User: How can a binder grip a patch where small alanines offer little to hold and charged side chains lie all around? That is the problem at this largely helical site on quinol monooxygenase YgiN, from Pseudomonadota.

Target: MIHVLAIITTKPGQRDTVLDAFRANVPAVHAEEGCIEYGAAIDTDGVGPIQAPLGPDTFVVVEKWASLDALKAHAAAPHMAAYGARTKEHIVSRVIHVLSPT

Starting 67-residue minibinder: GYEDLSEEEIIEIYVPAFEFYAETYGDRLEEYVEWIAEAPDPPSLSERQKRNIRAFKKGFEIWKALQ

Here is the predicted structure of the unmutated complex.
Amino acid sequence: MIHVLAIITTKPGQRDTVLDAFRANVPAVHAEEGCIEYGAAIDTDGVGPIQAPLGPDTFVVVEKWASLDALKAHAAAPHMAAYGARTKEHIVSRVIHVLSPT
Amino acid sequence: GYEDLSEEEIIEIYVPAFEFYAETYGDRLEEYVEWIAEAPDPPSLSERQKRNIRAFKKGFEIWKALQ
């Protein structure tokens, strides 16, 4: 079991555009062998002082994969290549954390 | 089973993506591709997943040749 947190920052005002493309790609990702969880999250409104905000141009992809090999295959999938090419002009940074549960 | 993508399909799908991957990884791009393809036929992967890794690697080689 591999957990992934992908922290994606877009150009100002372009988060919804990227999230639209992300959501269109989700069914293909969910159909990948070894995909356990794959979805995007943004700041919850009204939380208060416990929250460190991501900000209005950032979203996090929360993922679980059965193995590191499944994650590598995901990175190589043609729908991920198409998604990457479609969204590249909107992306400022991508920070990927690959994690093991304890 | 799962046939390899044609060269035309790889060019259409992967070569534009490698423009993005090159911007992301810079001088580390080849290292990233090798990491993805390190075990191109691992027994834990499906035939579709193995086909996709082969297509990804070929996409890199085609993109690299066009530079």

Model: The starting design lays nonpolar side chains over the alanines and offers polar partners to several of the charges. All structures and binding effects here are computed predictions, with no laboratory measurement behind them. Changes are always in the binder, and the residues they touch are the target's.

User: In the binder, F20 on helix 1 rests against the target's G84, K88 and R94, and F56 on helix 3 against A76. Is the F20→I/F56→Y variant predicted to bind more strongly?

Model: No, it is predicted to bind more weakly. Y56 still meets A76, but I20 keeps only K88. Isoleucine may be too small to span that surface, though the tyrosine could share the blame.

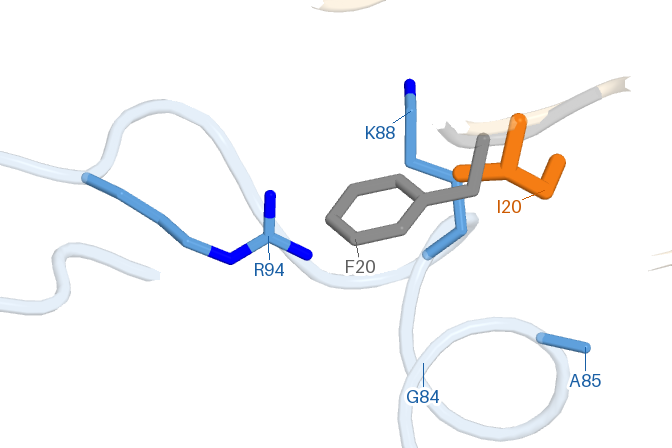
F20→I beside target G84, K88 and R94, with the old side chain gray, the new one orange and target residues blue. The close-ups each come from a single predicted structure, whose polar contacts are dashed; a bond that most other predictions lack is treated as absent in the text.

User: Loop residue P42 touches D69, while Q49 on helix 3 touches A73 and hydrogen-bonds to the E33 backbone. With P42→E/Q49→R, does the binder become less sticky?

Model: Yes, far less sticky in the prediction. R49 keeps A73 but loses the hydrogen bond, and E42 only grazes D69. Both the missing bond and repulsion between neighboring acids could contribute.

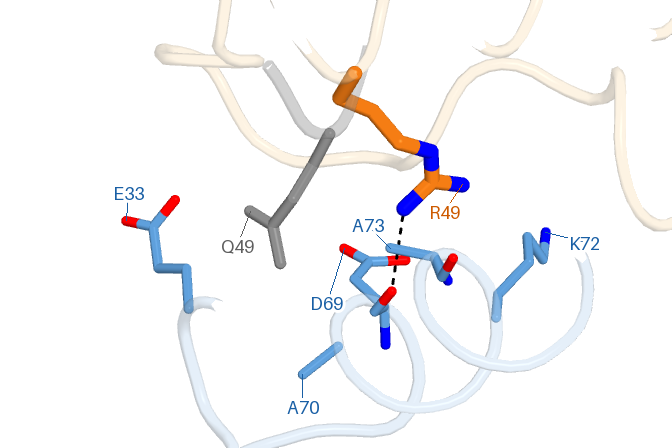
Q49→R near target E33, D69 and A73.

User: W35 on helix 2 lies against L68 and K72, and its backbone hydrogen-bonds to K72. In what direction would P16→A/W35→R move binding, given that P16 only skims A85 and K88?

Model: Sharply downward, by prediction. No reliable bound arrangement emerges, so the new contacts are unknown. Replacing a broad aromatic surface with a positive charge beside a lysine is a plausible cause.

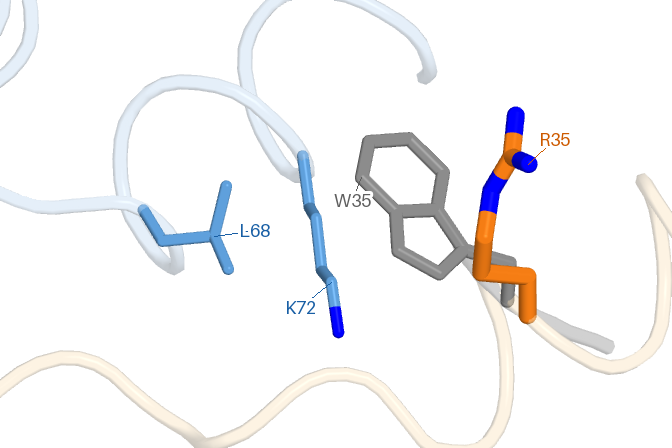
W35→R overlaid on the earlier design's pose, with target L68 and K72.

User: A17 on helix 1 meets A81, and I53 on helix 3 meets A73. Pick the word for A17→S/I53→M: stronger or weaker?

Model: Much weaker, as modelled. S17 hardly reaches A81, while M53 touches both K72 and A73. Binder Y2 and I10 replace I13 against target P78, suggesting that the altered packing shifts the whole binder.

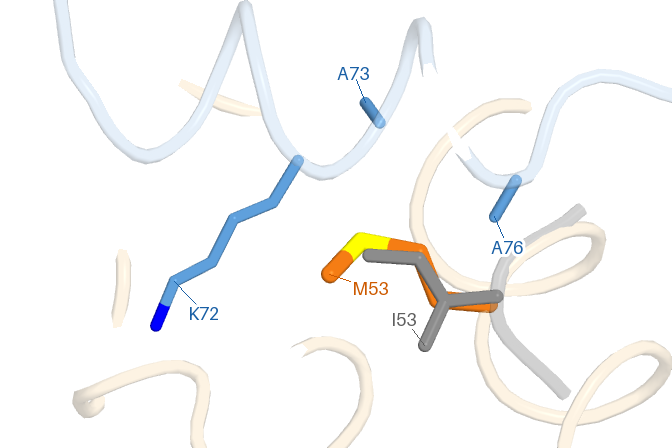
I53→M with target K72, A73 and A76.

User: I36 on helix 2 leans on K72, and Q49 bonds to the E33 backbone. What consequence does I36→F/Q49→R have?

Model: Predicted binding becomes far weaker. F36 adds contact with A76, but R49 and binder S46 both lack their hydrogen bonds to E33. Both R49 variants lose the backbone bond, which casts suspicion on arginine without isolating it.

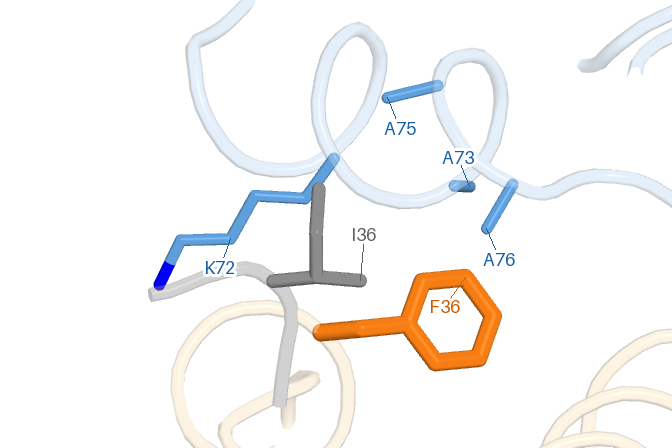
I36→F beside target K72, A73 and A76.

User: A17 touches A81, while R48 on helix 3 forms a salt bridge with E33 and a hydrogen bond to the A31 backbone. Is A17→K/R48→L a gain, a loss or neutral?

Model: A large predicted loss, with no trustworthy placement of the binder. Leucine cannot supply arginine's polar bonds, and lysine may crowd A81, but that is chemical inference alone.

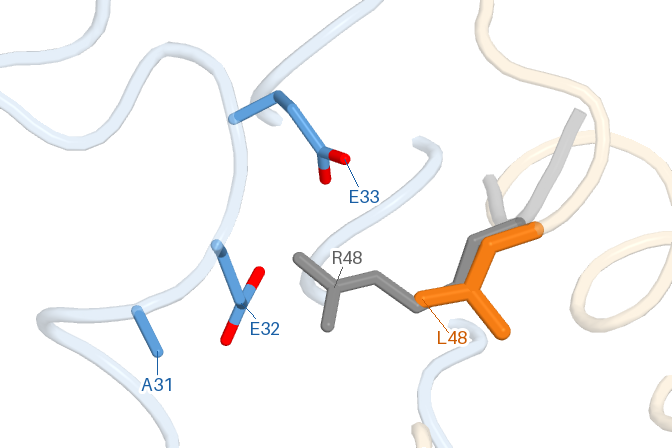
R48→L overlaid on the earlier design's pose, with target A31, E32 and E33.

User: T24 on helix 1 has no steady partner, and P42 rests on D69. Is T24→Q/P42→S predicted to bind more strongly?

Model: Yes, it is predicted to bind more strongly, and becomes the best design so far. Q24 lies against R94 and hydrogen-bonds to it, S42 hydrogen-bonds to D69, and binder A39 gains contact with K72. Glutamine has more reach than threonine, and serine offers a donor that proline lacks, so either could explain the gain. Both carry forward.

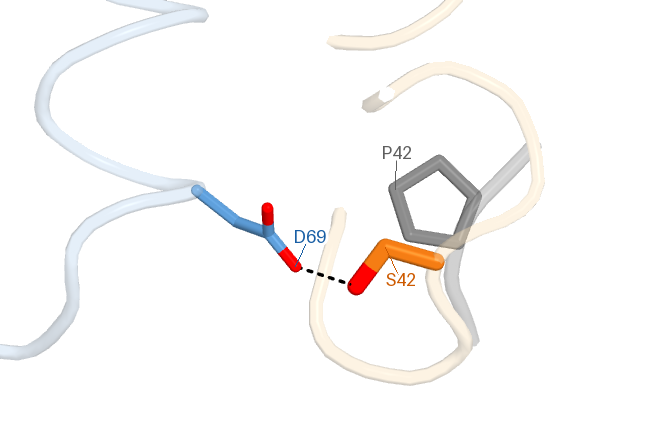
P42→S next to target D69.

User: F18 makes no lasting target contact, while N52 on helix 3 sits against A77 and P78. Does adding F18→M/N52→D make the binder less sticky?

Model: Yes, it is expected to be much less sticky. D52 keeps both neighbors and M18 still has none, yet binder I13, A17 and S46 lose interactions. A charge against nonpolar residues may be costly, or F18 may support the fold; the local contacts don't settle it.

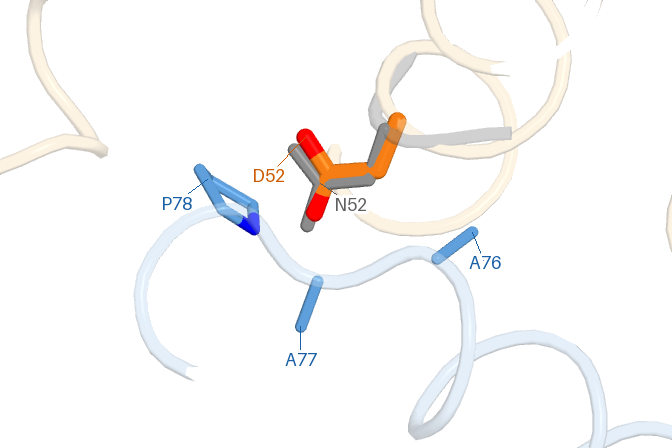
N52→D with target A76, A77 and P78.

User: E19 on helix 1 just brushes K88, and loop residue A39 touches D69 and K72. Which way, if any, would E19→W/A39→E move binding?

Model: Upward in the prediction, so both changes join the best design so far. W19 settles against K88, while E39 has no steady contact. Binder S44 gains a hydrogen bond to D69, although S42 and I53 give up some packing. A broad ring along lysine's hydrocarbon stem is a plausible benefit, but the two changes aren't separated.

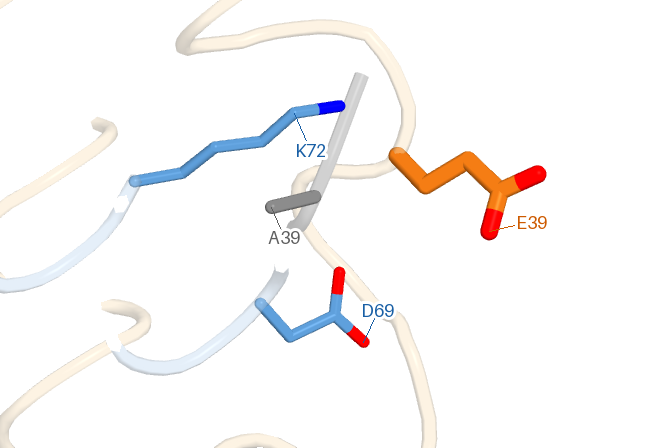
A39→E near target D69 and K72.

User: I13 on helix 1 touches P78, and loop residue L45 touches D69. Is binding stronger or weaker with I13→V/L45→I?

Model: Weaker, as computed. Both keep their partners, but the hydrogen bonds from binder S42 to D69 and R48 to A31 disappear. Branching nearer the backbone may disturb the loop.

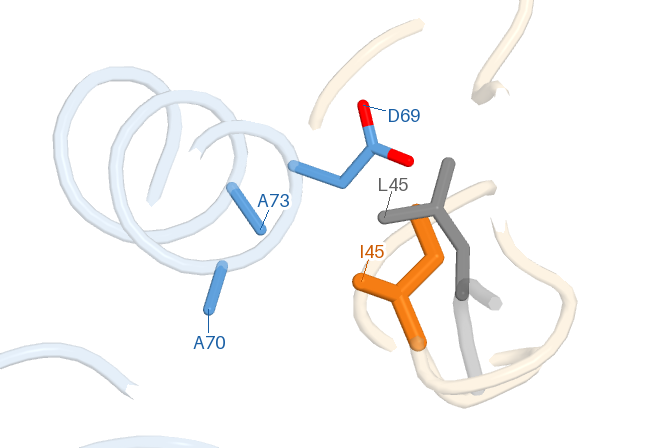
L45→I beside target D69, A70 and A73.

User: Y14 on helix 1 hydrogen-bonds to the A76 backbone and covers P78 and A81, while N52 meets A77 and P78. What does Y14→E/N52→S do to binding?

Model: Predicted binding is about unchanged, and the variant isn't kept. E14 retains only P78, and S52 moves to A76. New contacts from binder Y2 and L5 around target P78 may offset the losses.

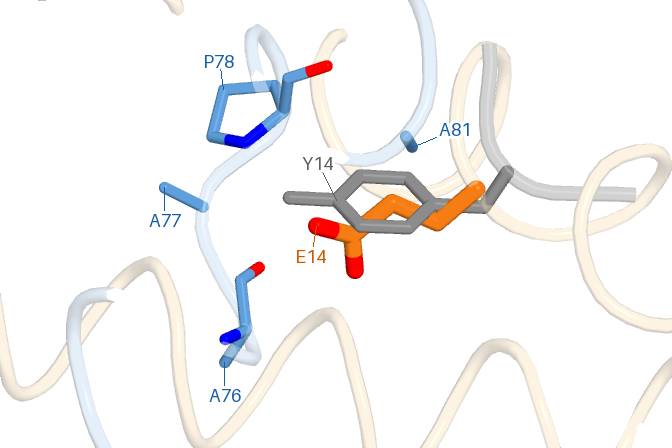
Y14→E with target A76, P78 and A81.

User: E38 on helix 2 forms a salt bridge with K72, and L45 rests on D69. Label E38→D/L45→V as gain, loss or neutral.

Model: A predicted loss. V45 still touches D69, but D38 scarcely reaches K72, and binder R48 loses its bridge to E33. Aspartate preserves the charge but probably lacks the length.

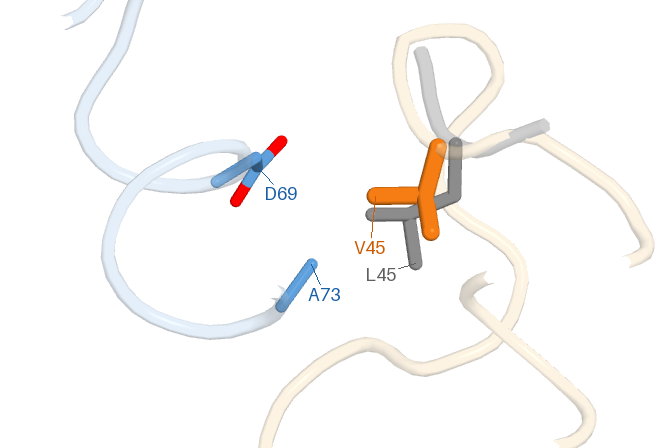
L45→V near target D69 and A73.

User: E23 on helix 1 makes a salt bridge with K88, and S42 hydrogen-bonds to D69. Is E23→V/S42→V expected to bind more strongly?

Model: No, it is expected to bind more weakly. V23 loses steady contact, and V42 touches D69 without bonding. Binder W19 also leaves K88, and S44 loses its bond to D69. Valine's inability to pair with either charged residue likely matters.

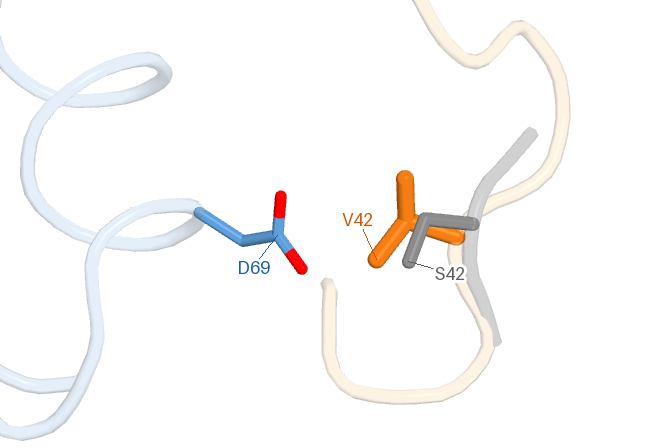
S42→V next to target D69.

User: E23 pairs with K88, and R48 holds E33 and the A31 backbone. With E23→P/R48→H, is the binder less sticky?

Model: Yes, less sticky as modelled. P23 has no stable partner, and H48 only grazes E33. Histidine is shorter than arginine and mostly neutral, and proline can distort a helix, so both may hurt.

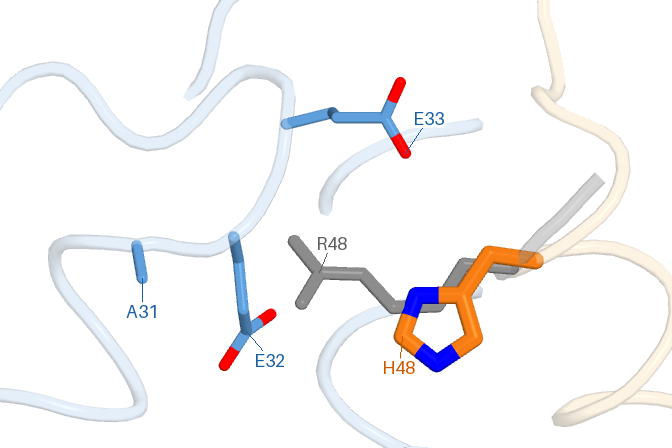
R48→H with target A31, E32 and E33.

User: I36 lies against K72, and I53 against A73. In what direction would I36→V/I53→E move binding?

Model: Steeply downward, by prediction. V36 shifts to A76, and E53 hydrogen-bonds to the A73 backbone, while binder I13, F20 and W35 lose packing. The new bond probably cannot repay placing a charge among alanines and loosening the nonpolar fit.

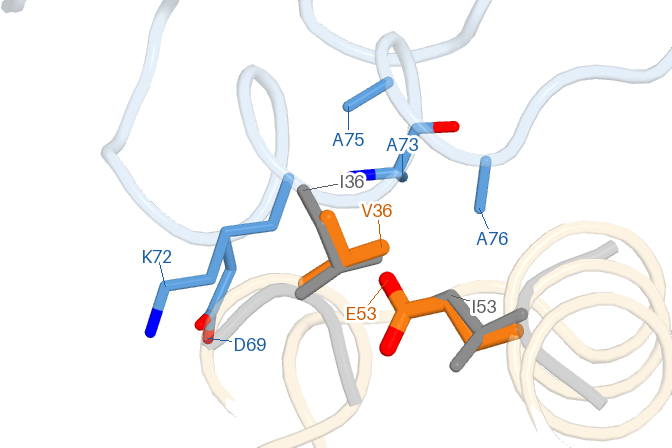
I36→V/I53→E with target K72, A73 and A76.

User: L45 touches D69, and I53 touches A73. Stronger or weaker for L45→T/I53→Y?

Model: Far weaker in the prediction. T45 lets go of the target, while Y53 spreads across K72, A73 and A76 and bonds to the A73 backbone. Binder W35 loses L68 and I36 loses K72, so the large ring may displace its neighbors.

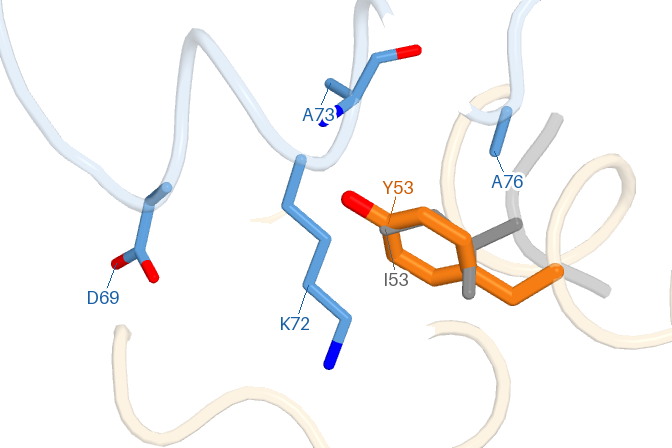
I53→Y beside target K72, A73 and A76.

User: Y21 on helix 1 lightly brushes A75, M80 and A81, and Q49 meets A73 and bonds to the E33 backbone. What follows from Y21→V/Q49→N?

Model: Computed binding becomes weaker. V21 has no steady contact, and N49 keeps A73 without the hydrogen bond. The shorter amide probably falls short of E33, though removing the tyrosine may also count.

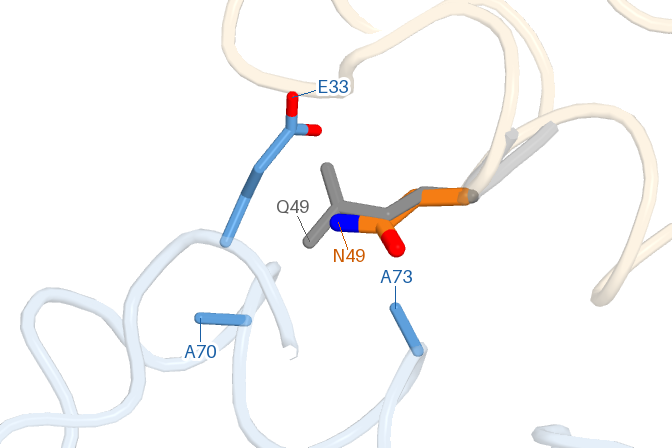
Q49→N near target E33, A70 and A73.

User: W19 rests on K88, and N52 on A77 and P78. Is W19→F/N52→V a gain, a loss or neutral?

Model: A modelled loss. F19 hardly meets K88, and although V52 adds A76, binder R48 loses its bond to A31. The smaller ring may cover lysine poorly, and valine may nudge helix 3.

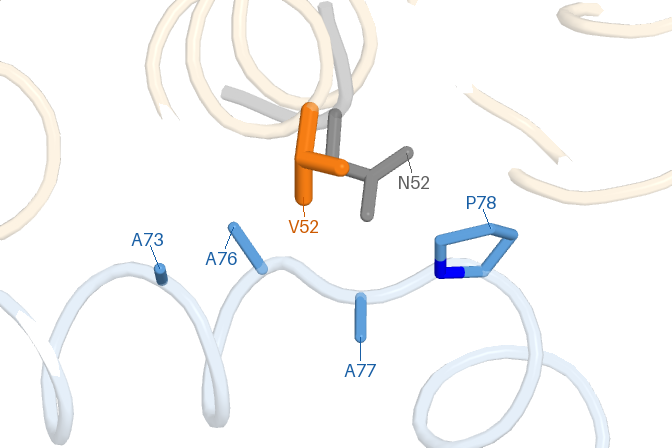
N52→V with target A76, A77 and P78.

User: F20 now spans G84, K88, I91 and R94, while I53 sits on A73. Is F20→Q/I53→Y predicted to bind more strongly?

Model: No, predicted binding is far weaker. Q20 keeps only K88. Y53 again covers K72, A73 and A76 with a backbone bond, and again binder W35 and I36 lose contacts. That repetition supports crowding, probably compounded here by the loss of F20's ring.

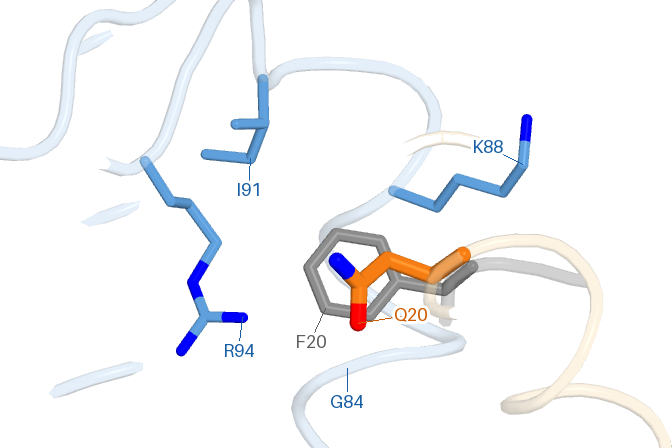
F20→Q beside target G84, K88, I91 and R94.

User: Which design comes out best overall?

Model: The best predicted binder is the starting design with E19→W/T24→Q/A39→E/P42→S: GYEDLSEEEIIEIYVPAFWFYAEQYGDRLEEYVEWIAEEPDSPSLSERQKRNIRAFKKGFEIWKALQ

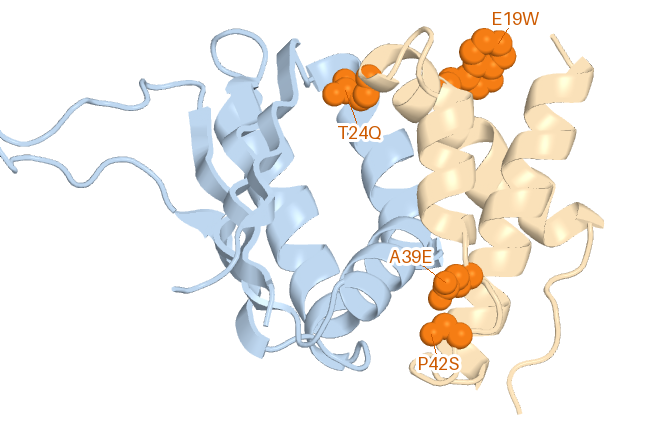
The final complex, with the target pale blue, the binder pale orange and side chains that differ from the start as orange spheres.

User: What does this target want from a binder?

Model: The predictions favor a close nonpolar fit over the alanines, with polar partners around it, though paired changes leave individual contributions uncertain. In the middle, that means binder I13 and A17 on target P78 and A81, and I36, I53 and F56 on K72, A73 and A76. Broad rings suit the flanks, with W35 against L68 and K72, and W19 and F20 around K88.

The favored polar side chains match in reach as well as chemistry. Binder E23 and E38 pair with target K88 and K72, Q24 meets R94, S42 and S44 donate hydrogen bonds to D69, and S46, R48 and Q49 hold E33. Y14 appears replaceable, at least alongside N52→S.

The predictions disfavor variants that put bulk or charge at binder position 53, enlarge A17, remove the rings at 20 or 35, replace L45 with a beta-branched residue, or give up the polar bonds at 23, 38, 48 and 49. Extra contacts at one position are a poor trade when its neighbors lose theirs.